These notes follow a small designed protein, a minibinder of 68 residues, as edits were tried on it against one target. The target is a mobilization protein from Iodobacter, or possibly one domain of it; proteins of this class generally help plasmids move between bacterial cells.

Target sequence: MSGIDKRIEELELRLKQAKALKNKQEAQKRAALAKIERAKETRKKILAGSLMLHLMAQEGEEGAKWKHALGRRLDEWLTRADDRELFNMQPLSEKTNEEKQNSNQPSLI

The site lies mostly on helical parts of the target, from Gln25 to Ala57, and runs into a loop at Gln58 and Glu59. It mixes two kinds of surface. Ala32, Leu33, Ile36, Ala39, Ile46 and Leu47 offer apolar patches, while Lys29, Lys35, Lys40 and Arg43 supply positive charge, with Glu37 as a negative exception among them. The structures and the outcomes below were all computed, not measured; the effects on binding are forecasts, and any of them may be mistaken.

Starting design: SLEEELERLFREFRRFMDAVWDAIERVEERIRNSEEGDEEAIAELDRLLDLKDRKSREFIRKVEELMS

Backbone model:
């Protein structure tokens, strides 16, 4: 085998190894950024939920306003019995027709 | 009072997590700005995410103990 042929084989191996390294580095970067984006989505949900609960917990007329507006939306949004229990809401299977009608009425946000 | 202790725990936790998220943001900038990937920044991100998770679990445990 000529020295030129052996050199070509070495260069081809180095190129293959460089491509593999580049692909690994790109995959690692994508994975890291994906972890950050998922954590940001979770944080946004926590922050939004914390704000909503704060608004509903206020005393007086302002708190009552938010309890009605946000409570009505929660009543429309939550379907699982376990989730509804967290907010002291009855399961949908036990709601009266009047309560179902009231929860469907438009309210301020 | 129990309410005062809970408020203190929430305030301290919020402050700590805000600092952690500031650090995560700086690491994100390093990762995004590196064309080759910044292995040190990626490792730091993993440490920060682990710290975030551990402190969150510790916070939940403290709240549960206080309310028991």
């Amino acid at each position: 085998m000529s020295g030129i042929d052996k050199r070509i084989e070495e260069l081809e191996l180095r190129l293959k190894q460089a491509k593999a390294l580049k692909n690994k580095q790109e995959a690692q970067k994508r994975a890291a950024l994906a972890k950050i984006e998922r954590a940001k989505e979770t944080r946004k949900k926590i922050l939004a939920g914390s704000l909503m609960l704060h608004l509903m917990a206020q005393e007086g007329e302002e708190g009552a306003k938010w309890k009605h507006a946000l409570g009505r939306r929660l009543d429309e949004w939550l379907t699982r019995a376990d989730d509804r229990e967290l907010f002291n809401m009855q399961p949908l299977s036990e709601k009266t027709n009047e309560e179902k009608q009231n929860s469907n009425q438009p309210s301020l946000i | 009072s129990l309410e005062e202790e809970l408020e203190r725990l929430f305030r301290e936790f919020r402050r700590f997590m805000d600092a952690v998220w500031d650090a995560i943001e700086r690491v994100e900038e390093r990762i995004r700005n590196s064309e080759e990937g910044d292995e040190e920044a990626i490792a730091e991100l993993d440490r920060l995410l682990d710290l975030k998770d551990r402190k969150s679990r510790e916070f939940i445990r403290k709240v549960e103990e206080l309310m028991s």

The binder met this site with two helices joined by a short loop. On its first helix, Asp18, Glu28 and Arg32 formed salt bridges with target Arg43, Lys40 and Glu37, and Trp21 lay against Ala39, Lys40 and Arg43. On its second, Ile42, Leu45 and Leu49 covered apolar surface and the lysine Lys35, which Asp46 also paired with. Each mutant below was built from the best design so far and compared with it.

The first mutant was p.Arg32Ile + p.Asp46Trp. It was much less likely to bind, by the model, and the starting design remained the best design so far. Arg32, late in helix 1, had paired with target Glu37, touched Leu33 and made a backbone hydrogen bond to Lys29. Asp46, in helix 2, had paired with target Lys35. The mutant had no reliably modelled pose, so its new contacts are unknown. A likely reason is charge: neither isoleucine nor tryptophan can form the salt bridge its predecessor made.

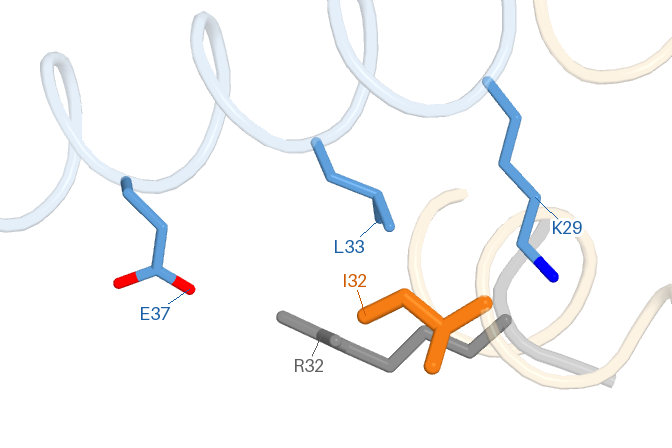
Close-up of p.Arg32Ile laid onto the earlier design's pose, with the old side chain in gray, the new one in orange and target Lys29, Leu33 and Glu37 in blue. These views use one predicted model apiece and draw its polar contacts as dashes; the discussion ignores those that don't recur across predictions.

Next came p.Glu36Thr + p.Leu49Lys. This pair was strongly disfavored by the calculation, so nothing was carried forward. Glu36, in the binder's loop, had only grazed target Gln25. Leu49, in helix 2, had rested against target Lys35. Again the model could not place the mutant with confidence. Lysine at position 49 would probably bring positive charge towards the positive Lys35, which may have hurt, though the pair does not separate the two edits.

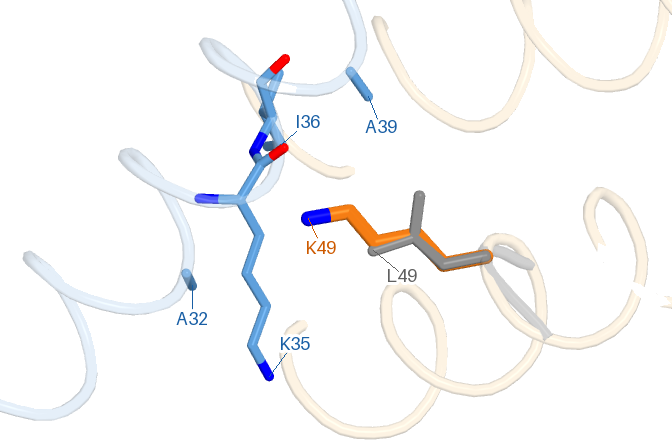
Close-up of p.Leu49Lys laid onto the earlier design's pose, with target Ala32, Lys35, Ile36 and Ala39.

The following mutant combined p.Glu28Arg + p.Glu39Tyr + p.Asp46Ser. It was predicted to be strongly deleterious, and the best design so far was kept. Glu28, in helix 1, had touched target Ile36 and paired with Lys40, although it also sat near the like-charged Glu37. Glu39, at the start of helix 2, had made only slight contact with Gln28, and Asp46 had held Lys35. No trustworthy pose came back. The edits removed two acids that faced lysines, which may be why, but the trio cannot say which change mattered most.

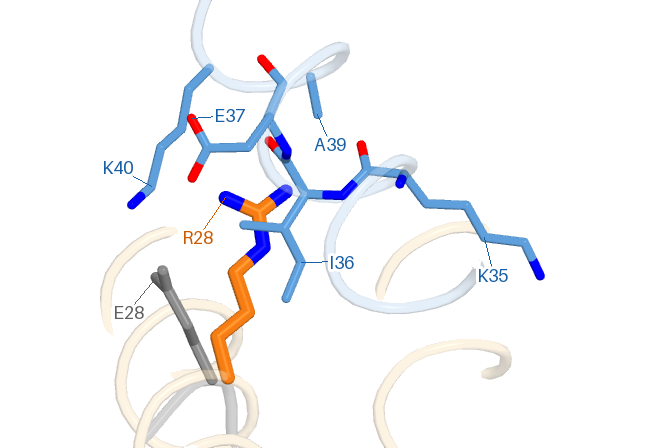
Close-up of p.Glu28Arg laid onto the earlier design's pose, with target Lys35, Ile36, Glu37, Ala39 and Lys40.

Then p.Glu3Ala + p.Leu45Ser was modelled. The modelled interface improved, and both edits were carried forward. Residue 3, near the start of helix 1, had no lasting contact with the target before or after. Leu45, in helix 2, had covered target Ala32 and Ile36, and the smaller, polar serine only brushed them. On contacts alone this looks like a loss, so they do not explain the gain, and the credit cannot be divided between the two edits.

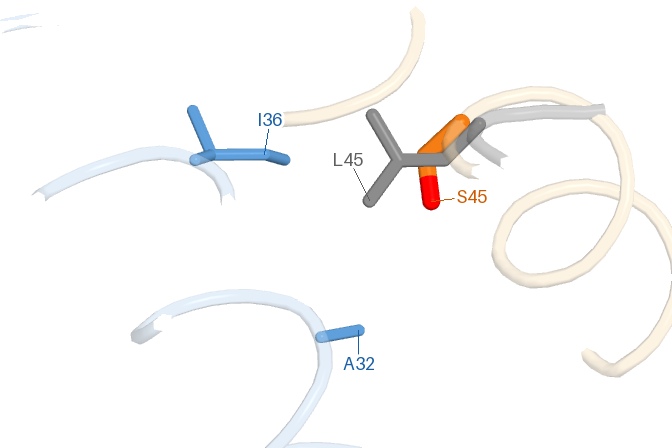
Close-up of p.Leu45Ser, with target Ala32 and Ile36.

On that new background, the next mutant was p.Trp21Asp + p.Val63Leu. It was far less likely to bind, by the model, and was set aside. Trp21, in the middle of helix 1, had laid its broad aromatic side chain over target Ala39, Lys40 and Arg43. Val63, late in helix 2, had no settled contact with the target. The mutant's pose was not dependable. Aspartate could in principle attract the positive residues, but it is much smaller than tryptophan, and the lost coverage is a plausible cause.

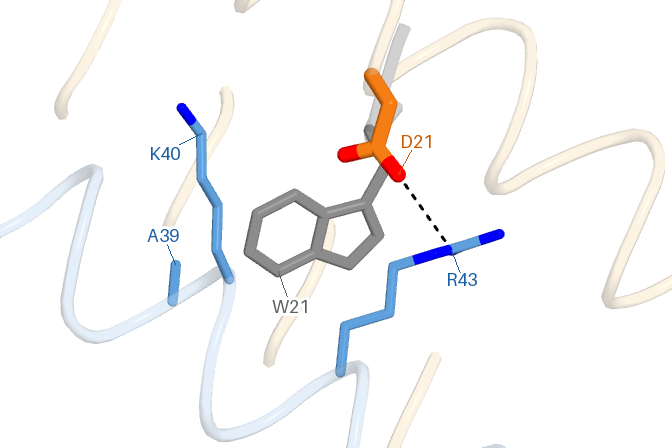
Close-up of p.Trp21Asp, with target Ala39, Lys40 and Arg43.

The mutant after that carried p.Ile42Tyr + p.Phe59Tyr, both in helix 2. It was predicted to be beneficial, and it became the best design so far with both edits in place. Ile42 had touched target Gln28 and Ala32; Tyr42 kept those neighbours and added Lys29. Phe59 had held no steady contact, whereas Tyr59 lay against Ile46 and formed a hydrogen bond to Ser50. Tyrosine pairs an aromatic ring with a polar hydroxyl, which probably suits this mixed surface. Binder residues Leu2 and Ala3 also came to rest on Ala57, and Glu7 on His54. Which edit did more is not known.

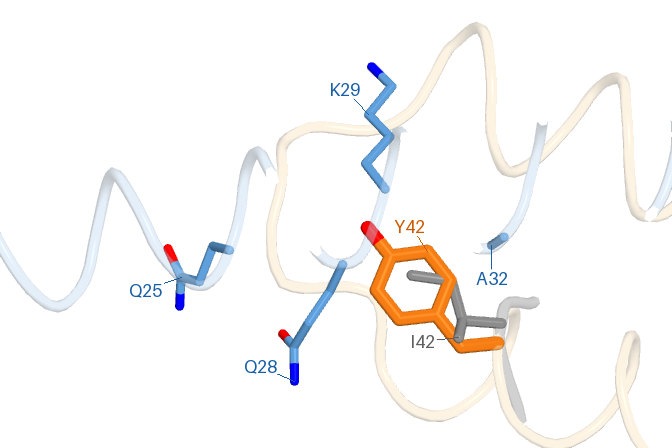
Close-up of p.Ile42Tyr, with target Gln25, Gln28, Lys29 and Ala32.

Position 21 came up again in p.Trp21Glu + p.Gly37His. The modelled interface deteriorated, and the best design so far stood. Glu21 formed a salt bridge with target Arg43 but gave up Ala39 and Lys40. In the loop, Gly37 had just touched Gln25, while His37 lay against Gln25 and Gln28 and hydrogen-bonded to Gln28. Nearby, Ser34 lost its backbone hydrogen bond to Lys29, and Glu39 its hydrogen bond to Gln28. One new salt bridge may not have made up for the tryptophan's wide surface, but the histidine could share the blame.

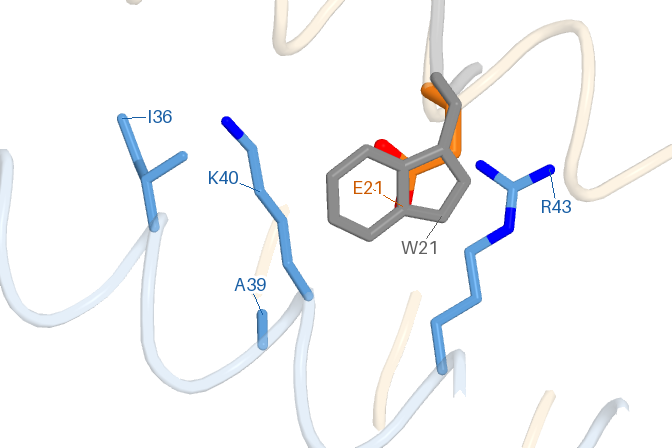
Close-up of p.Trp21Glu, with target Ile36, Ala39, Lys40 and Arg43.

Next, p.Phe10Leu + p.Leu49Ala trimmed one side chain in each helix. The calculation disfavored it heavily, and neither edit was kept. Phe10, in helix 1, had sat against target Leu47 and Ser50, and Leu49 against Lys35. No believable pose was produced. Both replacements are apolar but smaller, so lost contact area is a reasonable suspicion; the pair leaves the blame shared.

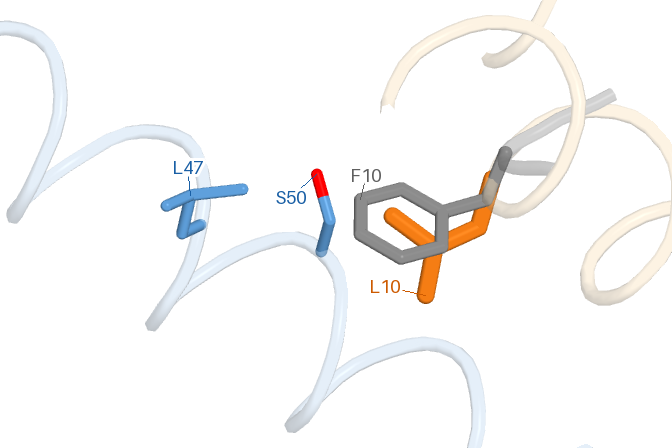
Close-up of p.Phe10Leu, with target Leu47 and Ser50.

A further mutant joined p.Arg14Asn + p.Glu28Ala, both in helix 1. It was predicted to be neutral, and the best design so far did not change. Arg14 had no settled contact, while Asn14 hydrogen-bonded to target Arg43. Ala28 lost the salt bridge with Lys40 and merely skimmed Leu33 and Ile36, but it also removed the negative charge beside Glu37. Those opposing effects may roughly have cancelled, with asparagine's new bond perhaps helping.

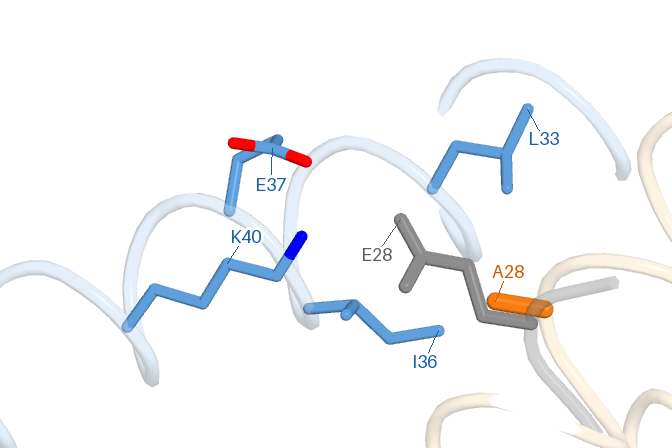
Close-up of p.Glu28Ala, with target Leu33, Ile36, Glu37 and Lys40.

Then came p.Ile24Tyr + p.Val63Ala. This mutant was much less likely to bind, by the model, and the earlier design was retained. Ile24, in helix 1, had lightly touched target Ile36, and Tyr24 met it more fully. Val63, in helix 2, had lightly touched Leu53, and Ala63 lost that contact. These changes are too small to account for so large a drop, and the contacts leave it unexplained.

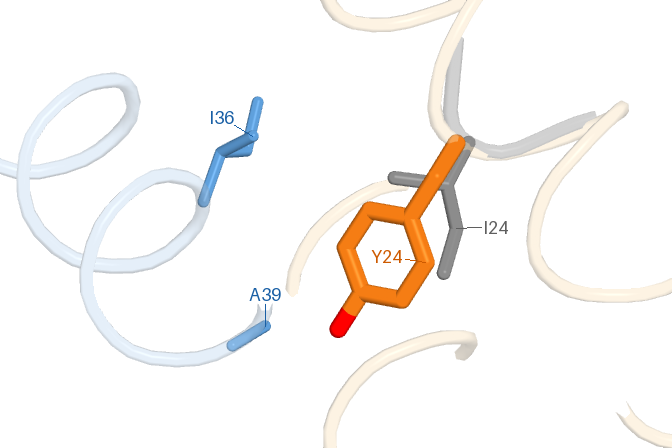
Close-up of p.Ile24Tyr, with target Ile36 and Ala39.

Two methionine changes met in p.Ala3Met + p.Met17Glu. The pair was predicted to be deleterious, and the best design so far was left alone. Ala3 had rested on target Ala57; the longer Met3 reached His54, Ala57 and Gln58. Met17, in helix 1, had scarcely met Arg43, and Glu17 formed a salt bridge with it. Both sites gained contact, yet the prediction fell. Elsewhere, binder Met67 came away from Leu108, but the contacts give no clear reason.

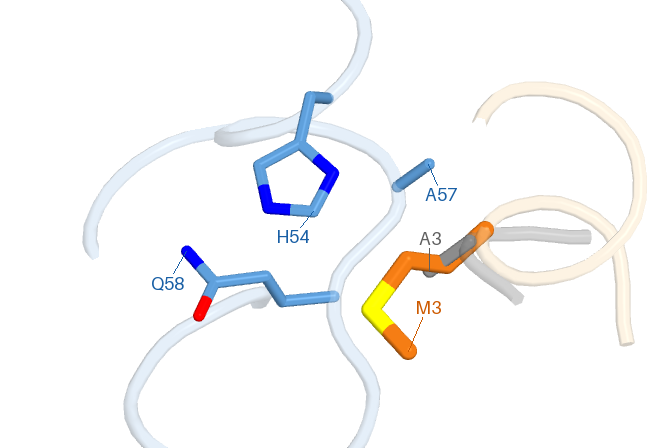
Close-up of p.Ala3Met, with target His54, Ala57 and Gln58.

The next trio, p.Leu2Phe + p.Ala3Leu + p.Glu28Arg, was all in helix 1. It was strongly disfavored by the calculation, and none of it was adopted. Phe2 still touched target Ala57 but exchanged Ile109 for Leu108, and Leu3 stayed on Ala57. Arg28 kept Ile36, but where Glu28 had paired with Lys40, the arginine set one positive charge near another. That repulsion is a sensible suspect, although the bulkier residues at positions 2 and 3 may have contributed.

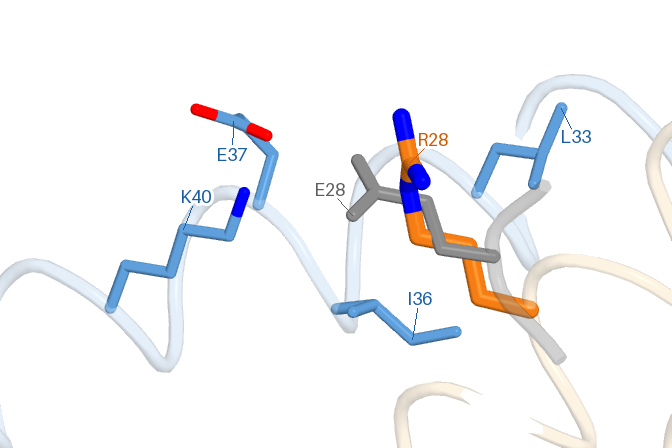
Close-up of p.Glu28Arg, with target Leu33, Ile36, Glu37 and Lys40.

Tryptophan 21 was tested once more in p.Trp21Asp + p.Asn33Ala. The mutant was less likely to bind, by the model, so the best design so far held its place. Asp21 kept only target Arg43, now through a salt bridge, and lost Ala39 and Lys40. Residue 33, at the end of helix 1, had no steady contact in either form, which points towards position 21 without proving it. As with glutamate, a small acid probably cannot replace the aromatic surface.

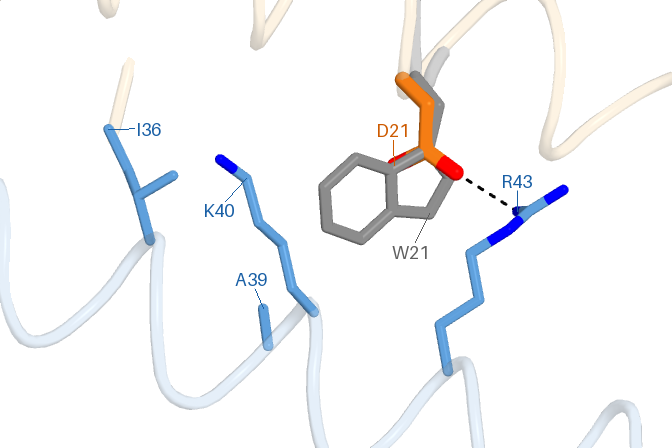
Close-up of p.Trp21Asp, with target Ile36, Ala39, Lys40 and Arg43.

Near the start of helix 1, the next mutant carried p.Leu2Arg + p.Glu7Asp. It was predicted to make almost no difference, and neither edit was carried forward. Leu2 had lain against target Ala57 and Ile109, and Arg2 only grazed Ile109. Glu7 had rested on His54, and the shorter Asp7 just reached it. Contact was lost at both places at little predicted cost, so this edge of the interface may matter less.

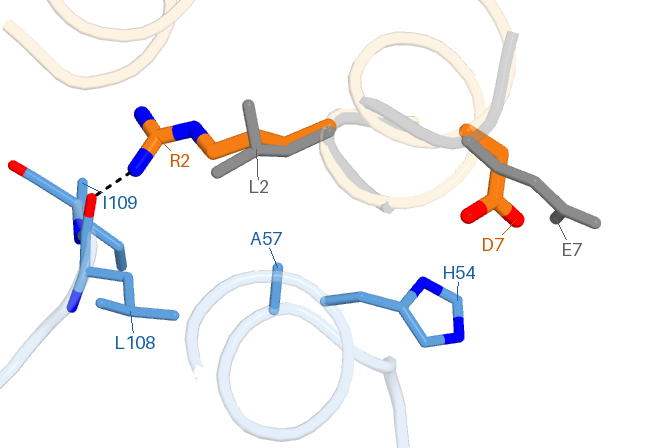
Close-up of p.Leu2Arg + p.Glu7Asp, with target His54, Ala57, Leu108 and Ile109.

Another trio followed: p.Glu28Ala + p.Glu39Gln + p.Lys52Ser. The calculation put it about level with the best design so far, which was kept. Ala28 again lost the pairing with target Lys40. Gln39 held the hydrogen bond to Gln28, as a polar side chain of similar size plausibly could. Lys52, in helix 2, had lain along Ala39, and Ser52 had no steady contact. Losing Glu28 was thus tolerated in two different combinations.

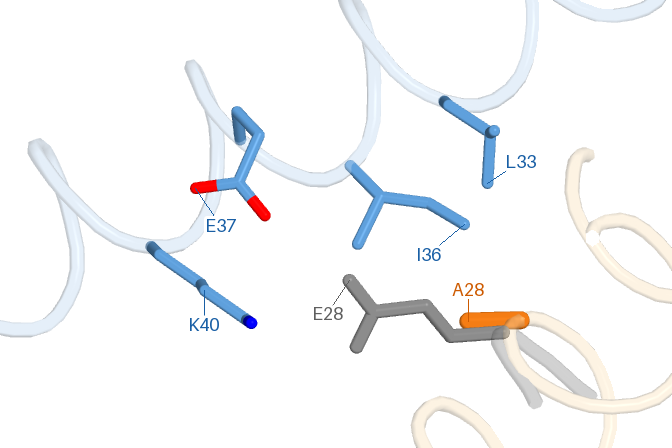
Close-up of p.Glu28Ala, with target Leu33, Ile36, Glu37 and Lys40.

The next mutant combined p.Glu7Gly + p.Phe13Tyr + p.Ser56Asn. It was favored by the calculation, and all three edits joined the best design so far. Gly7 made less contact with target His54 than Glu7 had. Tyr13, in helix 1, stayed against Ile46 as Phe13 had, and Asn56, in helix 2, met Ile46 more fully than Ser56. The larger asparagine may have helped cover Ile46, but the trio gives no edit sole credit.

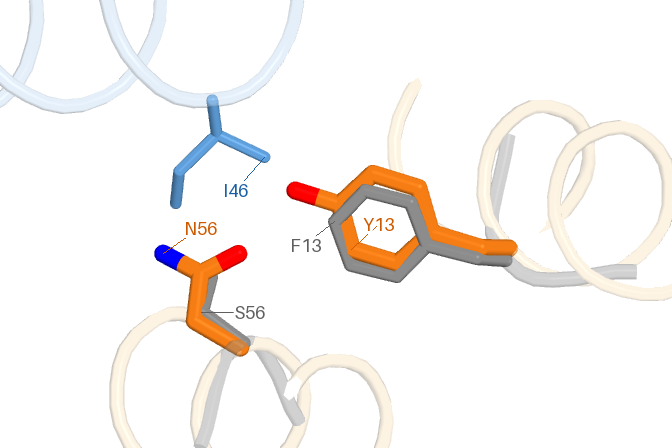
Close-up of p.Phe13Tyr + p.Ser56Asn, with target Ile46.

Then p.Leu2Lys + p.Ala23Lys was modelled, adding two positive charges to helix 1. It was predicted to be neutral, and the best design so far remained in place. Leu2 had touched target Ala57, and Lys2 lost that contact. Residue 23 had no steady contact before or after. Glu39 also lost its hydrogen bond to Gln28. As with arginine, a charged residue at position 2 cost little.

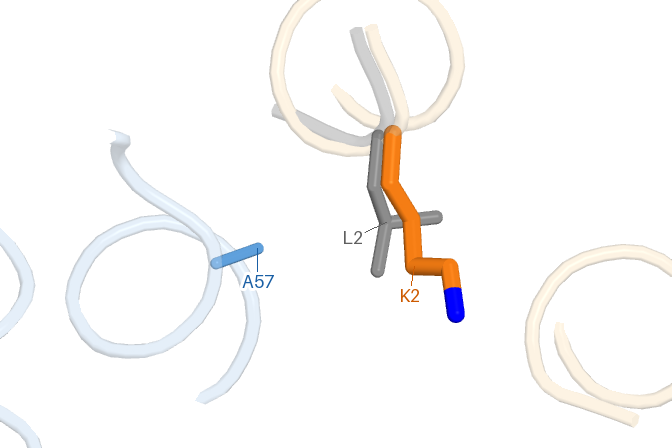
Close-up of p.Leu2Lys, with target Ala57.

The overall best was therefore the mutant that added p.Glu7Gly + p.Phe13Tyr + p.Ser56Asn to the earlier p.Glu3Ala + p.Leu45Ser and p.Ile42Tyr + p.Phe59Tyr. The model considered it far more likely to bind than the starting design, and placed it with confidence. Whether it binds in reality is unknown.

Final design: SLAEELGRLFREYRRFMDAVWDAIERVEERIRNSEEGDEEAYAESDRLLDLKDRKNREYIRKVEELMS

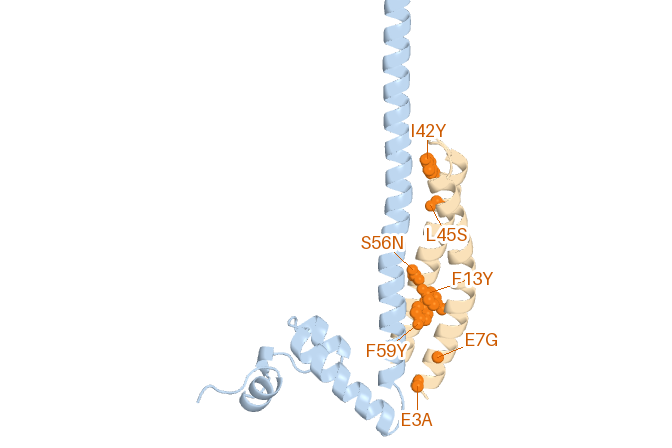
The whole final complex, with the target in pale blue, the binder in pale orange and the side chains that differ from the start as orange spheres.

What does this target want from a binder? The predictions favor a broad aromatic residue at position 21, over target Ala39, Lys40 and Arg43: every mutant that put an acid there fell, even when it paired with Arg43. They also favor tyrosine at 42 and 59, where a ring with a polar group meets Gln28, Lys29, Ala32, Ile46 and Ser50, though those two edits were only tested together. Around Ile46, tyrosine at 13 and asparagine at 56 belong to the best design, again without separate proof.

Charge needs matching to its neighbours. Keeping an acid at 46, facing Lys35, and arginine at 32, facing Glu37, is the cautious choice, since mutants that changed them fell sharply in company with other edits. At 28, alanine was tolerated but arginine, near Lys40, appeared only in mutants that did badly. Leucine at 49 and phenylalanine at 10 are also best kept, as the mutants that replaced them did poorly, although never with either edit alone.

Other positions look more forgiving. Position 2 accepted arginine or lysine at little predicted cost, and position 7 accepted aspartate and, within a favorable trio, glycine. Position 3 seems best left small, because larger apolar residues there came only with losses. Serine at 45 is a useful caution: it gave up contact within a mutant that improved, just as some edits that gained contact sat in mutants that declined. More contact is not automatically better, so the matching of size, polarity and charge deserves the closer look.